# Mutating a minibinder against elongation factor P

The target is elongation factor P from Alphaproteobacteria: MKVMGNAIRPGMVIQYKDKLVLVTNIALRTPGNLRAFNQVEMQDVVTGVKYNDRFASTDTVERVRLDQTNYQYLYEEGDNLVFMNSENYEQVHIAKSMLGEQVDFLEPNMTVEIESYEGRPLGVTMPEYATLEIAETEPTVKGQTASGSFKPATLSNGVRVMIPPYLAQGERIVVRIADREYIERSKD

The starting binder, our first template, is: SPRETAREIADLLRRPPSLSREEADREFEAQLRRLEEEIDGGGAEAKAYRAMYQFLRARYERFRRRRQ

Here is the predicted structure of the unmutated complex.
């Protein structure tokens, strides 16, 4: 869908020099006797690379809507991960590199959201949190250790996190997947 | 393996056999039974596929009902 430069708003995805970019900020400039233009900040939706450029109010740009669809993780196949669409069962192959270290949180049947454009996968959104058991950590500290000295722990999936010193092996915790941060004890 | 059996069931859901309902049901049920047996056999990979088995079985039941 084409929009004019004066209709560009933060939150839109547009095509810019053969890239898909998310508009993050706009400043309208109205020089005295000159044509108005928009100073537009953008971020590549795949790489995160930032761009800044001008769009005349009468320029046309292509606004794009990305598809976001739920998939369930099936299995690993070489350097790829295979996901199945939850509704129509079509399978998509996603490179492990697209998930990076978040691959360690995948389990069969886990639901992820895959963003795509014209059938091309652009990104995978994992759940925000995972609940995992502490498989290994140092014994709890006698008496109390002030200042919340966090200690290393290894979770049931092999992921290493820093946890409060009062937690022990066998306890279940909630971790934020994106940065492997301890959030809280699991409520179970 | 549970991984390969789960893939086969997913493929059947994606492109169900065009033969008779009875033949399709036999194929689904054979693969679901195979996966269940592989999971019951234990092991780390088998445990990982338990939730997937429950999902696939539920979807087969839905598929079967629609083909009345």
């Amino acid at each position: 869908m084409k929009v004019m430069g004066n209709a560009i708003r933060p939150g839109m995805v547009i095509q810019y020099k053969d890239k898909l970019v998310l508009v993050t900020n706009i400043a309208l400039r109205t020089p005295g006797n000159l044509r108005a233009f928009n100073q537009v900040e953008m971020q590549d939706v795949v790489t995160g690379v930032k761009y800044n450029d001008r769009f005349a109010s009468t320029d046309t740009v292509e606004r794009v809507r990305l598809d976001q669809t739920n998939y369930q993780y099936l299995y690993e196949e070489g350097d790829n991960l295979v996901f199945m669409n939850s509704e129509n069962y079509e399978q998509v192959h996603i490179a492990k590199s697209m998930l990076g270290e978040q691959v360690d949180f995948l389990e069969p049947n886990m639901t992820v959201e895959i963003e795509s454009y014209e059938g091309r996968p652009l990104g995978v959104t994992m759940p925000e949190y995972a609940t995992l058991e502490i498989a290994e950590t140092e014994p709890t500290v006698k008496g109390q250790t002030a200042s919340g000295s966090f200690k290393p722990a290894t979770l049931s999936n092999g992921v290493r996190v820093m946890i409060p010193p009062y937690l022990a092996q066998g306890e279940r915790i909630v971790v934020r997947i994106a940065d492997r941060e301890y959030i809280e004890r699991s409520k179970d | 393996s549970p991984r390969e059996t789960a893939r086969e069931i997913a493929d059947l859901l994606r492109r169900p056999p065009s033969l008779s309902r009875e033949e399709a049901d036999r194929e689904f049920e054979a693969q679901l039974r195979r996966l269940e047996e592989e999971i019951d056999g234990g092991g780390a990979e088998a445990k990982a596929y338990r939730a997937m088995y429950q999902f696939l079985r539920a979807r087969y039941e839905r598929f079967r009902r629609r083909r009345q």

Nothing here is measured in a lab: the structures and the effects of the mutations are all computed predictions.

1. Mutating the binder with R3K, A10P and R14Y is predicted to be highly unfavorable for binding. All three sit in helix 1. In the template, R3 lies against target Y75 and hydrogen-bonds to the backbone of target E76, A10 touches target L74, and R14 rests on target Y89 and E90. The variant has no reliable bound structure. Proline is a natural suspect because it breaks a helix's backbone hydrogen bonding, but the three effects cannot be separated.

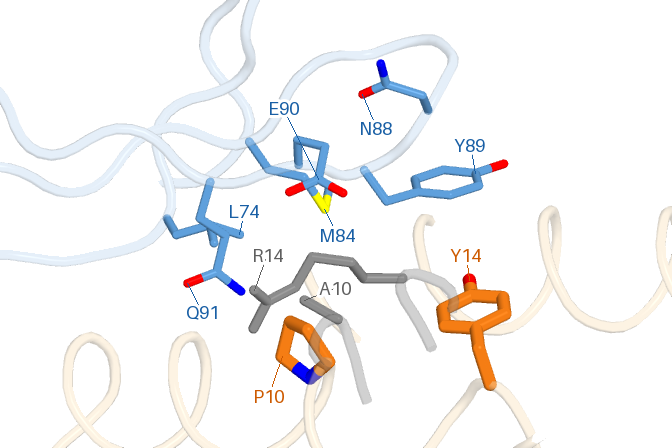
R14Y and A10P are overlaid on the template's pose near target L74, Y89 and E90, with old side chains in gray, new ones in orange and target residues in blue. Each close-up shows one of several predicted models, with close polar atoms joined by dashes; only those that persist from model to model count as bonds in the text.

2. The R7M, L13G and R14M variant is expected to bind far less tightly than the template. Binder R7 normally leans on target Y75, while L13 and R14 both meet target Y89. Methionine keeps a long side chain but loses arginine's charge, and glycine removes the side chain while making the helix more flexible. Either change could explain why the binder no longer settles into a clear position.

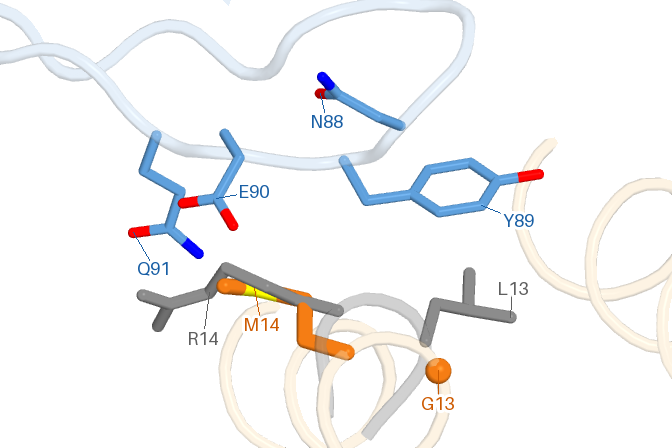
R14M and L13G are overlaid on the template's pose beside target Y89, E90 and Q91.

3. A quick look at L13G with R14K: the pair seems to hurt predicted binding badly, leaving no dependable model of the complex. Lysine preserves the positive charge beside target E90, so it is the milder change. Losing the leucine that covers target Y89 looks more damaging, though that is an inference from chemistry.

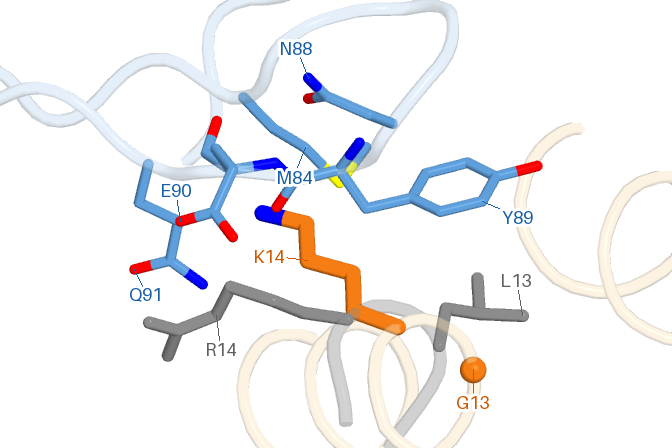
R14K and L13G are superimposed on the template's pose near target M84, Y89 and E90.

4. Together, R3L, K47R and R59E are predicted to be highly favorable for binding. In helix 3, the old R59 touches target Y89 and hydrogen-bonds to the backbone of target S86. The new E59 lies against both M84 and Y89 of the target, with a hydrogen bond to S86 and a backbone hydrogen bond to Y89. Binder L3 gives up the bond to target E76 but stays on target Y75, and position 47 makes no lasting contact before or after. Elsewhere, binder A6, L13 and A51 gain contacts with target Y75, M84 and P108, respectively, while A48 and Y49 leave target P108 and M52 leaves target L74. A closer fit around the target's S86 loop and a nonpolar partner for its Y75 ring may both contribute. This design becomes the template, with all three mutations.

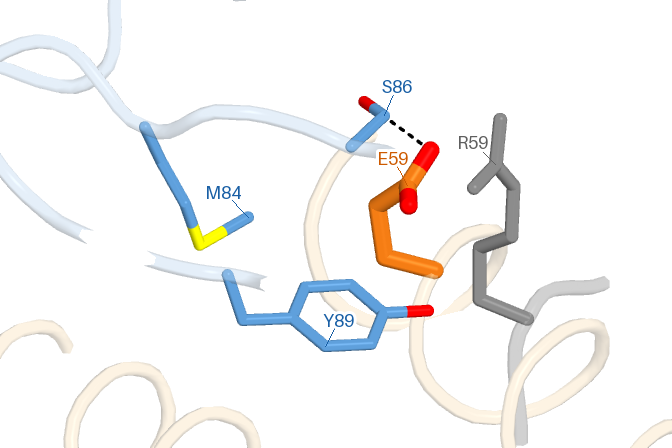
R59E is shown with target M84, S86 and Y89.

5. The A6L, L13G and R14K variant should, by prediction, bind much more weakly than the new template. Binder A6 sits against target Y75, L13 spans target M84 and Y89, and R14 forms a salt bridge with target E90. The variant cannot be placed with confidence. As in designs 2 and 3, glycine would strip nonpolar cover from the target, and here the larger leucine at position 6 may also fit poorly.

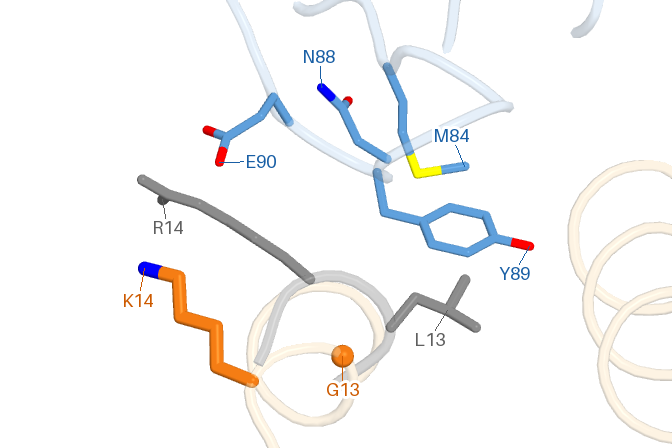
R14K and L13G are laid onto the template's pose next to target M84, Y89 and E90.

6. At a glance, P2L with Q54L seems to hurt predicted binding severely. Neither binder residue has a steady contact with the target in the template, yet the variant loses any well-defined binding position. The contacts do not explain this result.

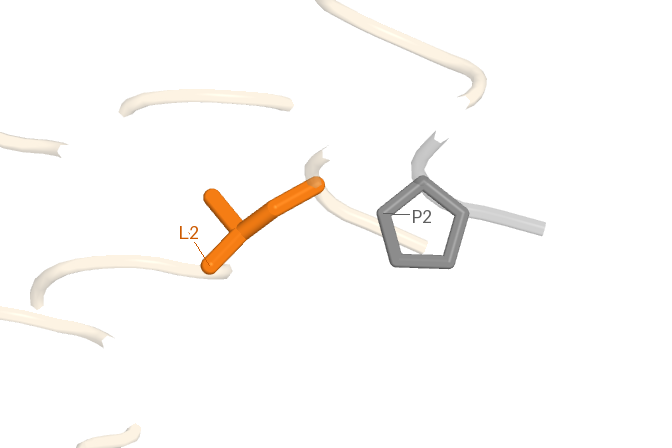
P2L is shown with no target residue close enough to draw.

7. The combination of L3Y, F55Y and R66K is computed to be very unfavorable for binding. In the template, binder F55 nestles among target Q72, L74, M84 and N109, and R66 holds target E87 through a salt bridge and a hydrogen bond to its backbone. Tyrosine adds a hydroxyl that may be hard to accommodate at position 55, lysine offers fewer hydrogen-bonding options than arginine, and Y3 brings extra bulk to target Y75. Without a trustworthy bound structure, all three remain suspects.

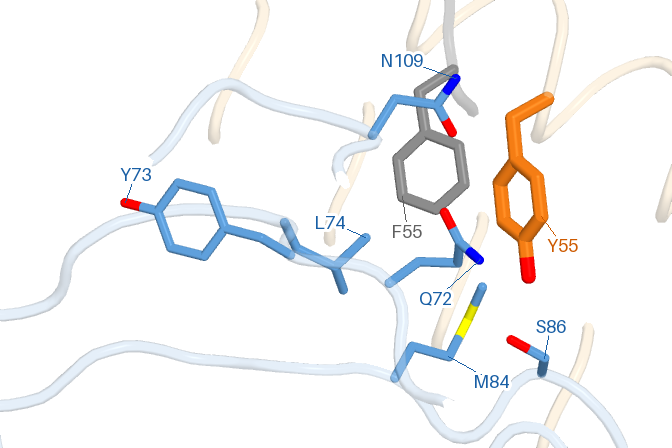
F55Y is shown among target Q72, L74, M84 and N109.

8. The A6L and Q54L variant is expected to hold the target far less tightly than the template does, and its placement is uncertain. The binder's small A6 fits against target Y75, where leucine could be too large. However, Q54L also appears in design 6, so it cannot be assumed harmless just because Q54 has no regular partner on the target.

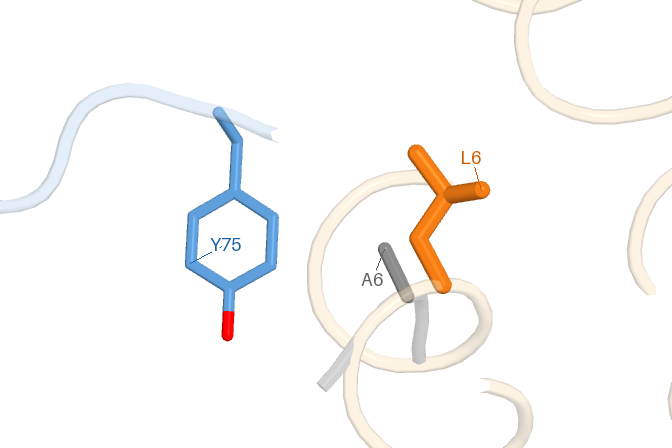
A6L is shown beside target Y75.

9. A quick pass on D11Y, A51E and L56N: they seem to hurt modelled binding greatly, and no convincing complex emerges. In the template, binder D11 hydrogen-bonds to target Q91, while A51 and L56 touch the nonpolar target residues P108 and L74. Each mutation plausibly creates a mismatch, putting a bulky ring in place of a small hydrogen-bond acceptor, a charge against proline, or a polar amide against leucine.

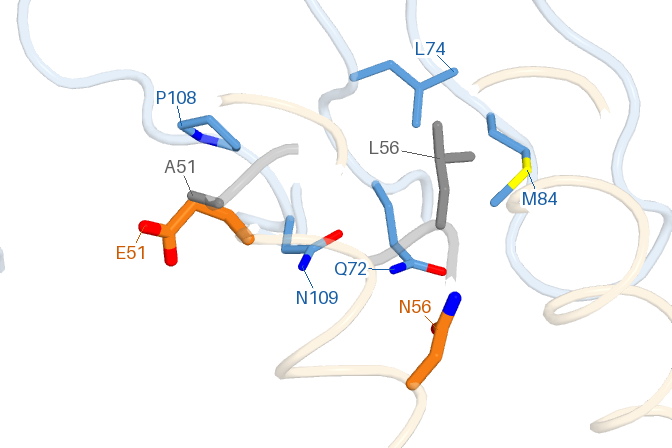
A51E and L56N are shown near target L74, M84 and P108.

10. F55K, F63M and R66A are together predicted to be strongly unfavorable for binding. Helix 3 loses the F55 ring beside target L74 and M84, the F63 ring against target Y89, and the R66 salt bridge to target E87. The variant's position is unresolved, but trading aromatic packing for flexible side chains while deleting a charge pair is a likely cause.

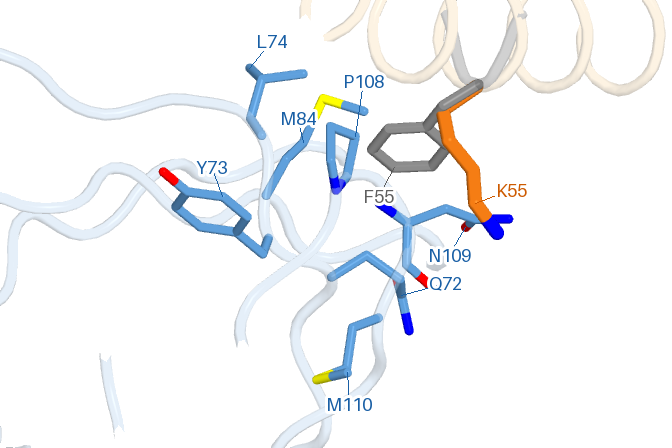
F55K is overlaid on the template's pose among target Q72, L74, M84 and N109.

11. The L3E, L56K and R62Q variant is predicted to bind much less tightly than the template, with no clear docking arrangement. Two binder leucines that cover target Y75 and L74 become charged, and charges are costly to shield from water. Binder R62, which touches target S86 and hydrogen-bonds to its backbone, becomes a shorter glutamine that may not reach.

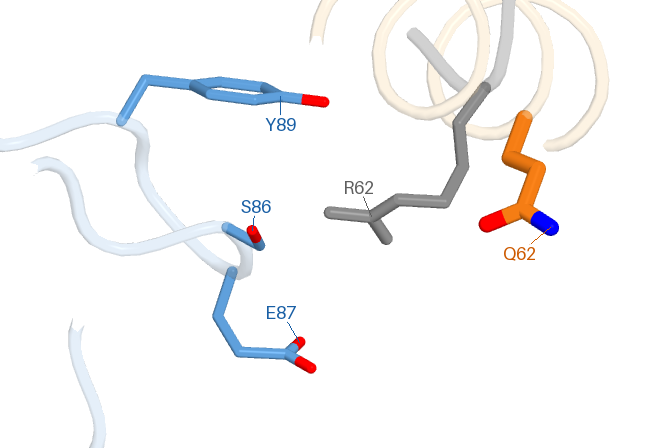
R62Q is laid onto the template's pose near target S86, E87 and Y89.

12. On a quick read, L3F, L13A and F55R seem to hurt predicted binding heavily. Alanine is probably too short to span target M84 and Y89 as L13 does, arginine brings a charge to the nonpolar patch at target L74 and M84, and phenylalanine adds bulk beside target Y75. These explanations rest on the template's contacts, since the variant gives no reliable complex.

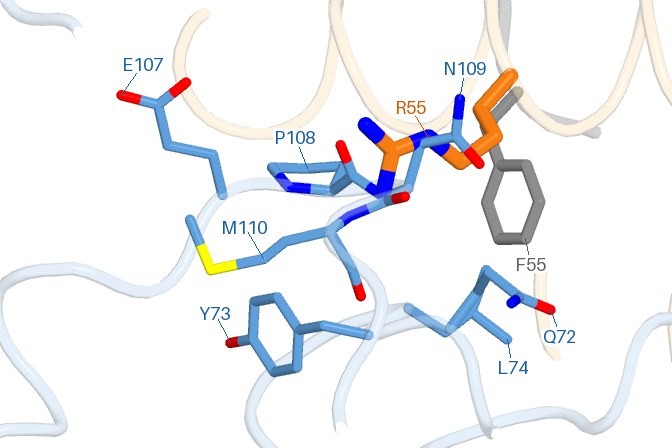
F55R is superimposed on the template's pose near target Q72, L74, P108 and N109.

13. L3V with A48G is predicted to be favorable for binding. Binder V3 keeps the contact with target Y75 using a shorter nonpolar side chain. A48 only grazes target P108, and G48 has no lasting contact at all. Valine may simply sit more comfortably on the ring, but the contacts change too little to explain the gain or assign it to either mutation. Both are carried into the new template.

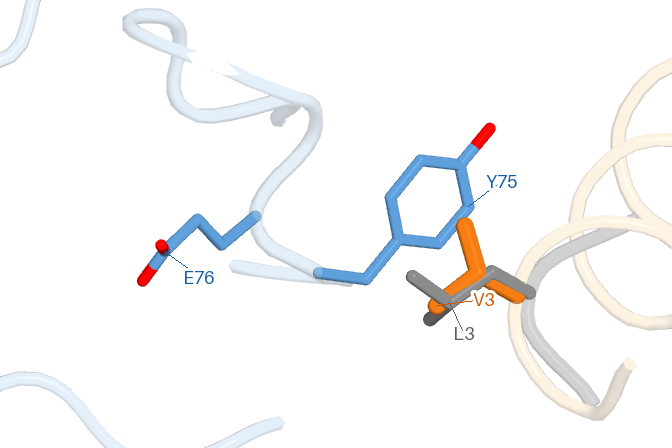
L3V is shown with target Y75 and E76.

14. The P2L and D11S variant is expected to bind far more weakly than this template, and it finds no definite place on the target. Serine is shorter than aspartate and uncharged, so it may lose the hydrogen bond to target Q91. Binder P2 has no steady contact, but P2L also features in the large drop in design 6 and may share the blame.

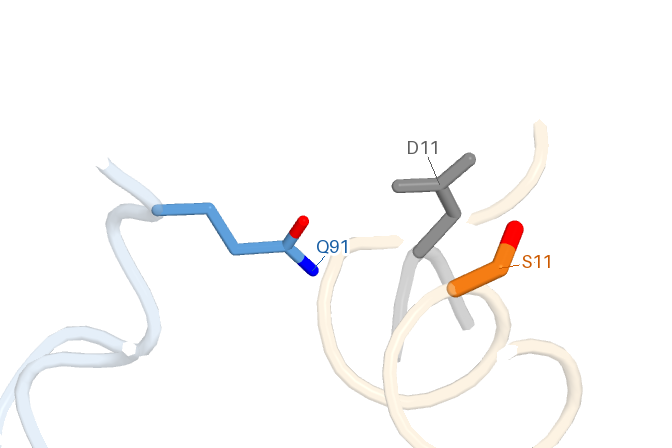
D11S is shown beside target Q91.

15. A quick check of R14K, E38R and Q54L: they seem to hurt predicted binding. The binder still docks, but in a shifted position. K14 touches target Y89 and forms a salt bridge with target E90, L54 gains contacts with target P108 and N109, and position 38 in helix 2 stays out of the interface. Binder P2 now reaches target Y75, and R47 bonds to target E107 and the backbone of L106. In exchange, R7 loses target Y75 and its salt bridge to E77, and D11 loses target Q91. The new contacts apparently do not make up for those lost along helix 1.

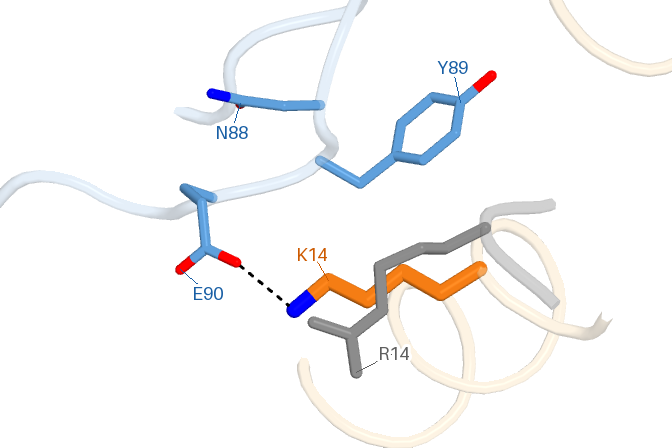
R14K is shown near target N88, Y89 and E90, with the old binder laid onto the new pose.

16. The set I9V, L13G and R14K is computed to be highly unfavorable for binding, with no credible bound arrangement. Binder I9 makes no regular contact, while L13 covers target M84 and Y89, and R14 lies on target Y89 and E90. Design 15 still docks with K14, which points toward L13G as the larger problem, although it is not tested alone.

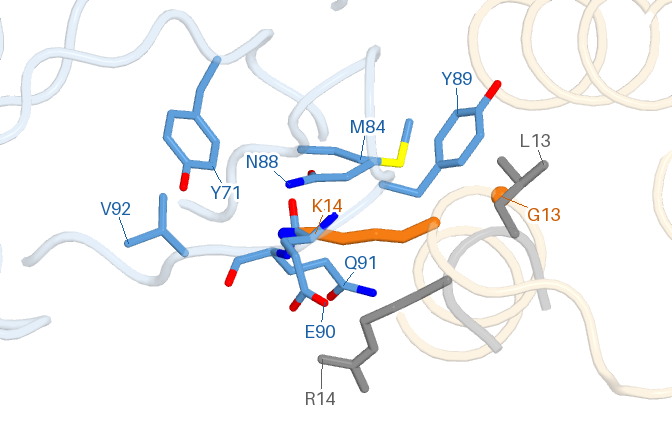
R14K and L13G are overlaid on the template's pose by target M84, Y89, E90 and Q91.

17. The A6L and R14K variant is predicted to bind less tightly than the template. Despite its size, L6 only brushes target L74 and Y75, whereas A6 rests against Y75. K14 keeps the contacts with target Y89 and E90 and forms a salt bridge to E90. Helix 3 also adjusts: M52 loses target Y75 and P108, A51 moves from target P108 to N109, Y49 picks up P108, and R47 comes near the like-charged target R172. The larger leucine may be disturbing nearby packing, though lysine could contribute to the loss too.

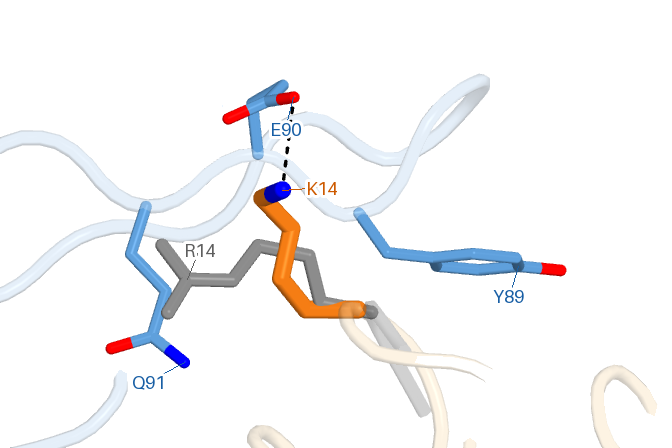
R14K is shown with target Y89, E90 and Q91.

18. In brief, D11E, A51V and F55I seem to hurt predicted binding sharply, leaving the binder's position in doubt. Each mutation keeps its broad chemical class but changes shape. Glutamate lengthens the side chain that meets target Q91, valine adds bulk against target P108, and isoleucine replaces the flat ring beside target L74 and M84. The result suggests that shape matters at one or more of these sites.

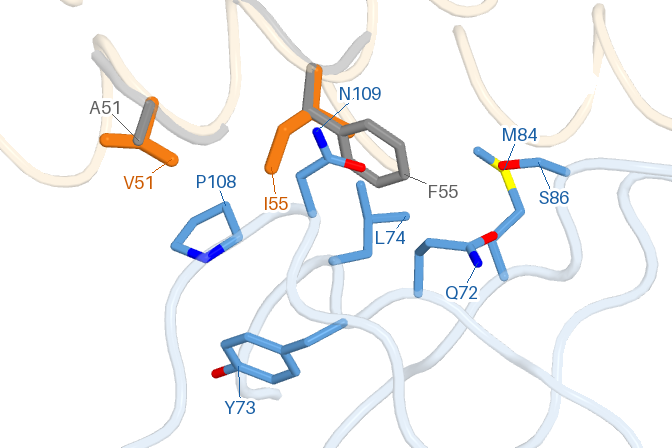
F55I and A51V are laid onto the template's pose near target L74, M84, P108 and N109.

The best design overall is design 13, which is predicted to bind far better than the starting binder. It carries R3V, K47R, A48G and R59E, and its sequence is: SPVETAREIADLLRRPPSLSREEADREFEAQLRRLEEEIDGGGAEARGYRAMYQFLRAEYERFRRRRQ

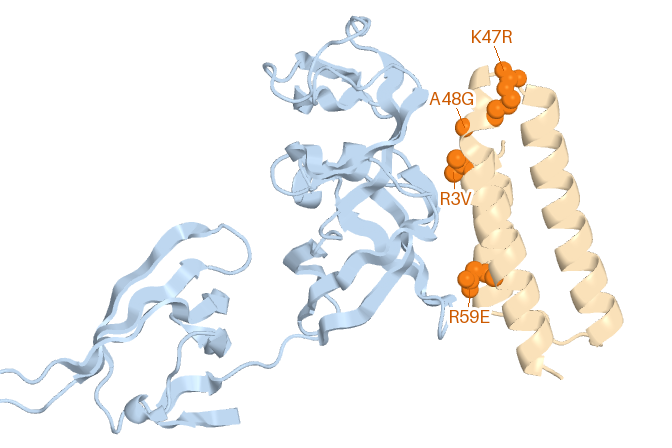
The whole final complex is shown with the target in pale blue, the binder in pale orange and the side chains that differ from the start as orange spheres.

What does this target want from a binder? The predictions favor two helices that cover the target's L74, Y75, M84 and Y89, with polar contacts around that patch. Every design changes several residues at once, so the preferences at single positions are inferences.

On helix 1, they favor a compact nonpolar residue such as valine at position 3 and a small alanine at 6, both against target Y75. Binder R7 adds to that contact and pairs with target E77, D11 hydrogen-bonds to target Q91, L13 spans target M84 and Y89, and R14 lies along target Y89 and E90.

On helix 3, they favor a small A51 against target P108, with M52 reaching target Y75 and P108. Binder F55 supplies a ring for target L74 and M84, supported by L56 on L74. Farther along, E59 hydrogen-bonds to target S86, F63 rests on target Y89, and R66 pairs with target E87.

The predictions disfavor designs that shrink binder L13, put proline within helix 1, introduce charge at 51, 55 or 56, or replace D11 or F55. Designs carrying P2L, A6L, R14K or Q54L also consistently fare worse, so a similar side chain, a site outside the interface or an added contact is no guarantee of preserving predicted binding.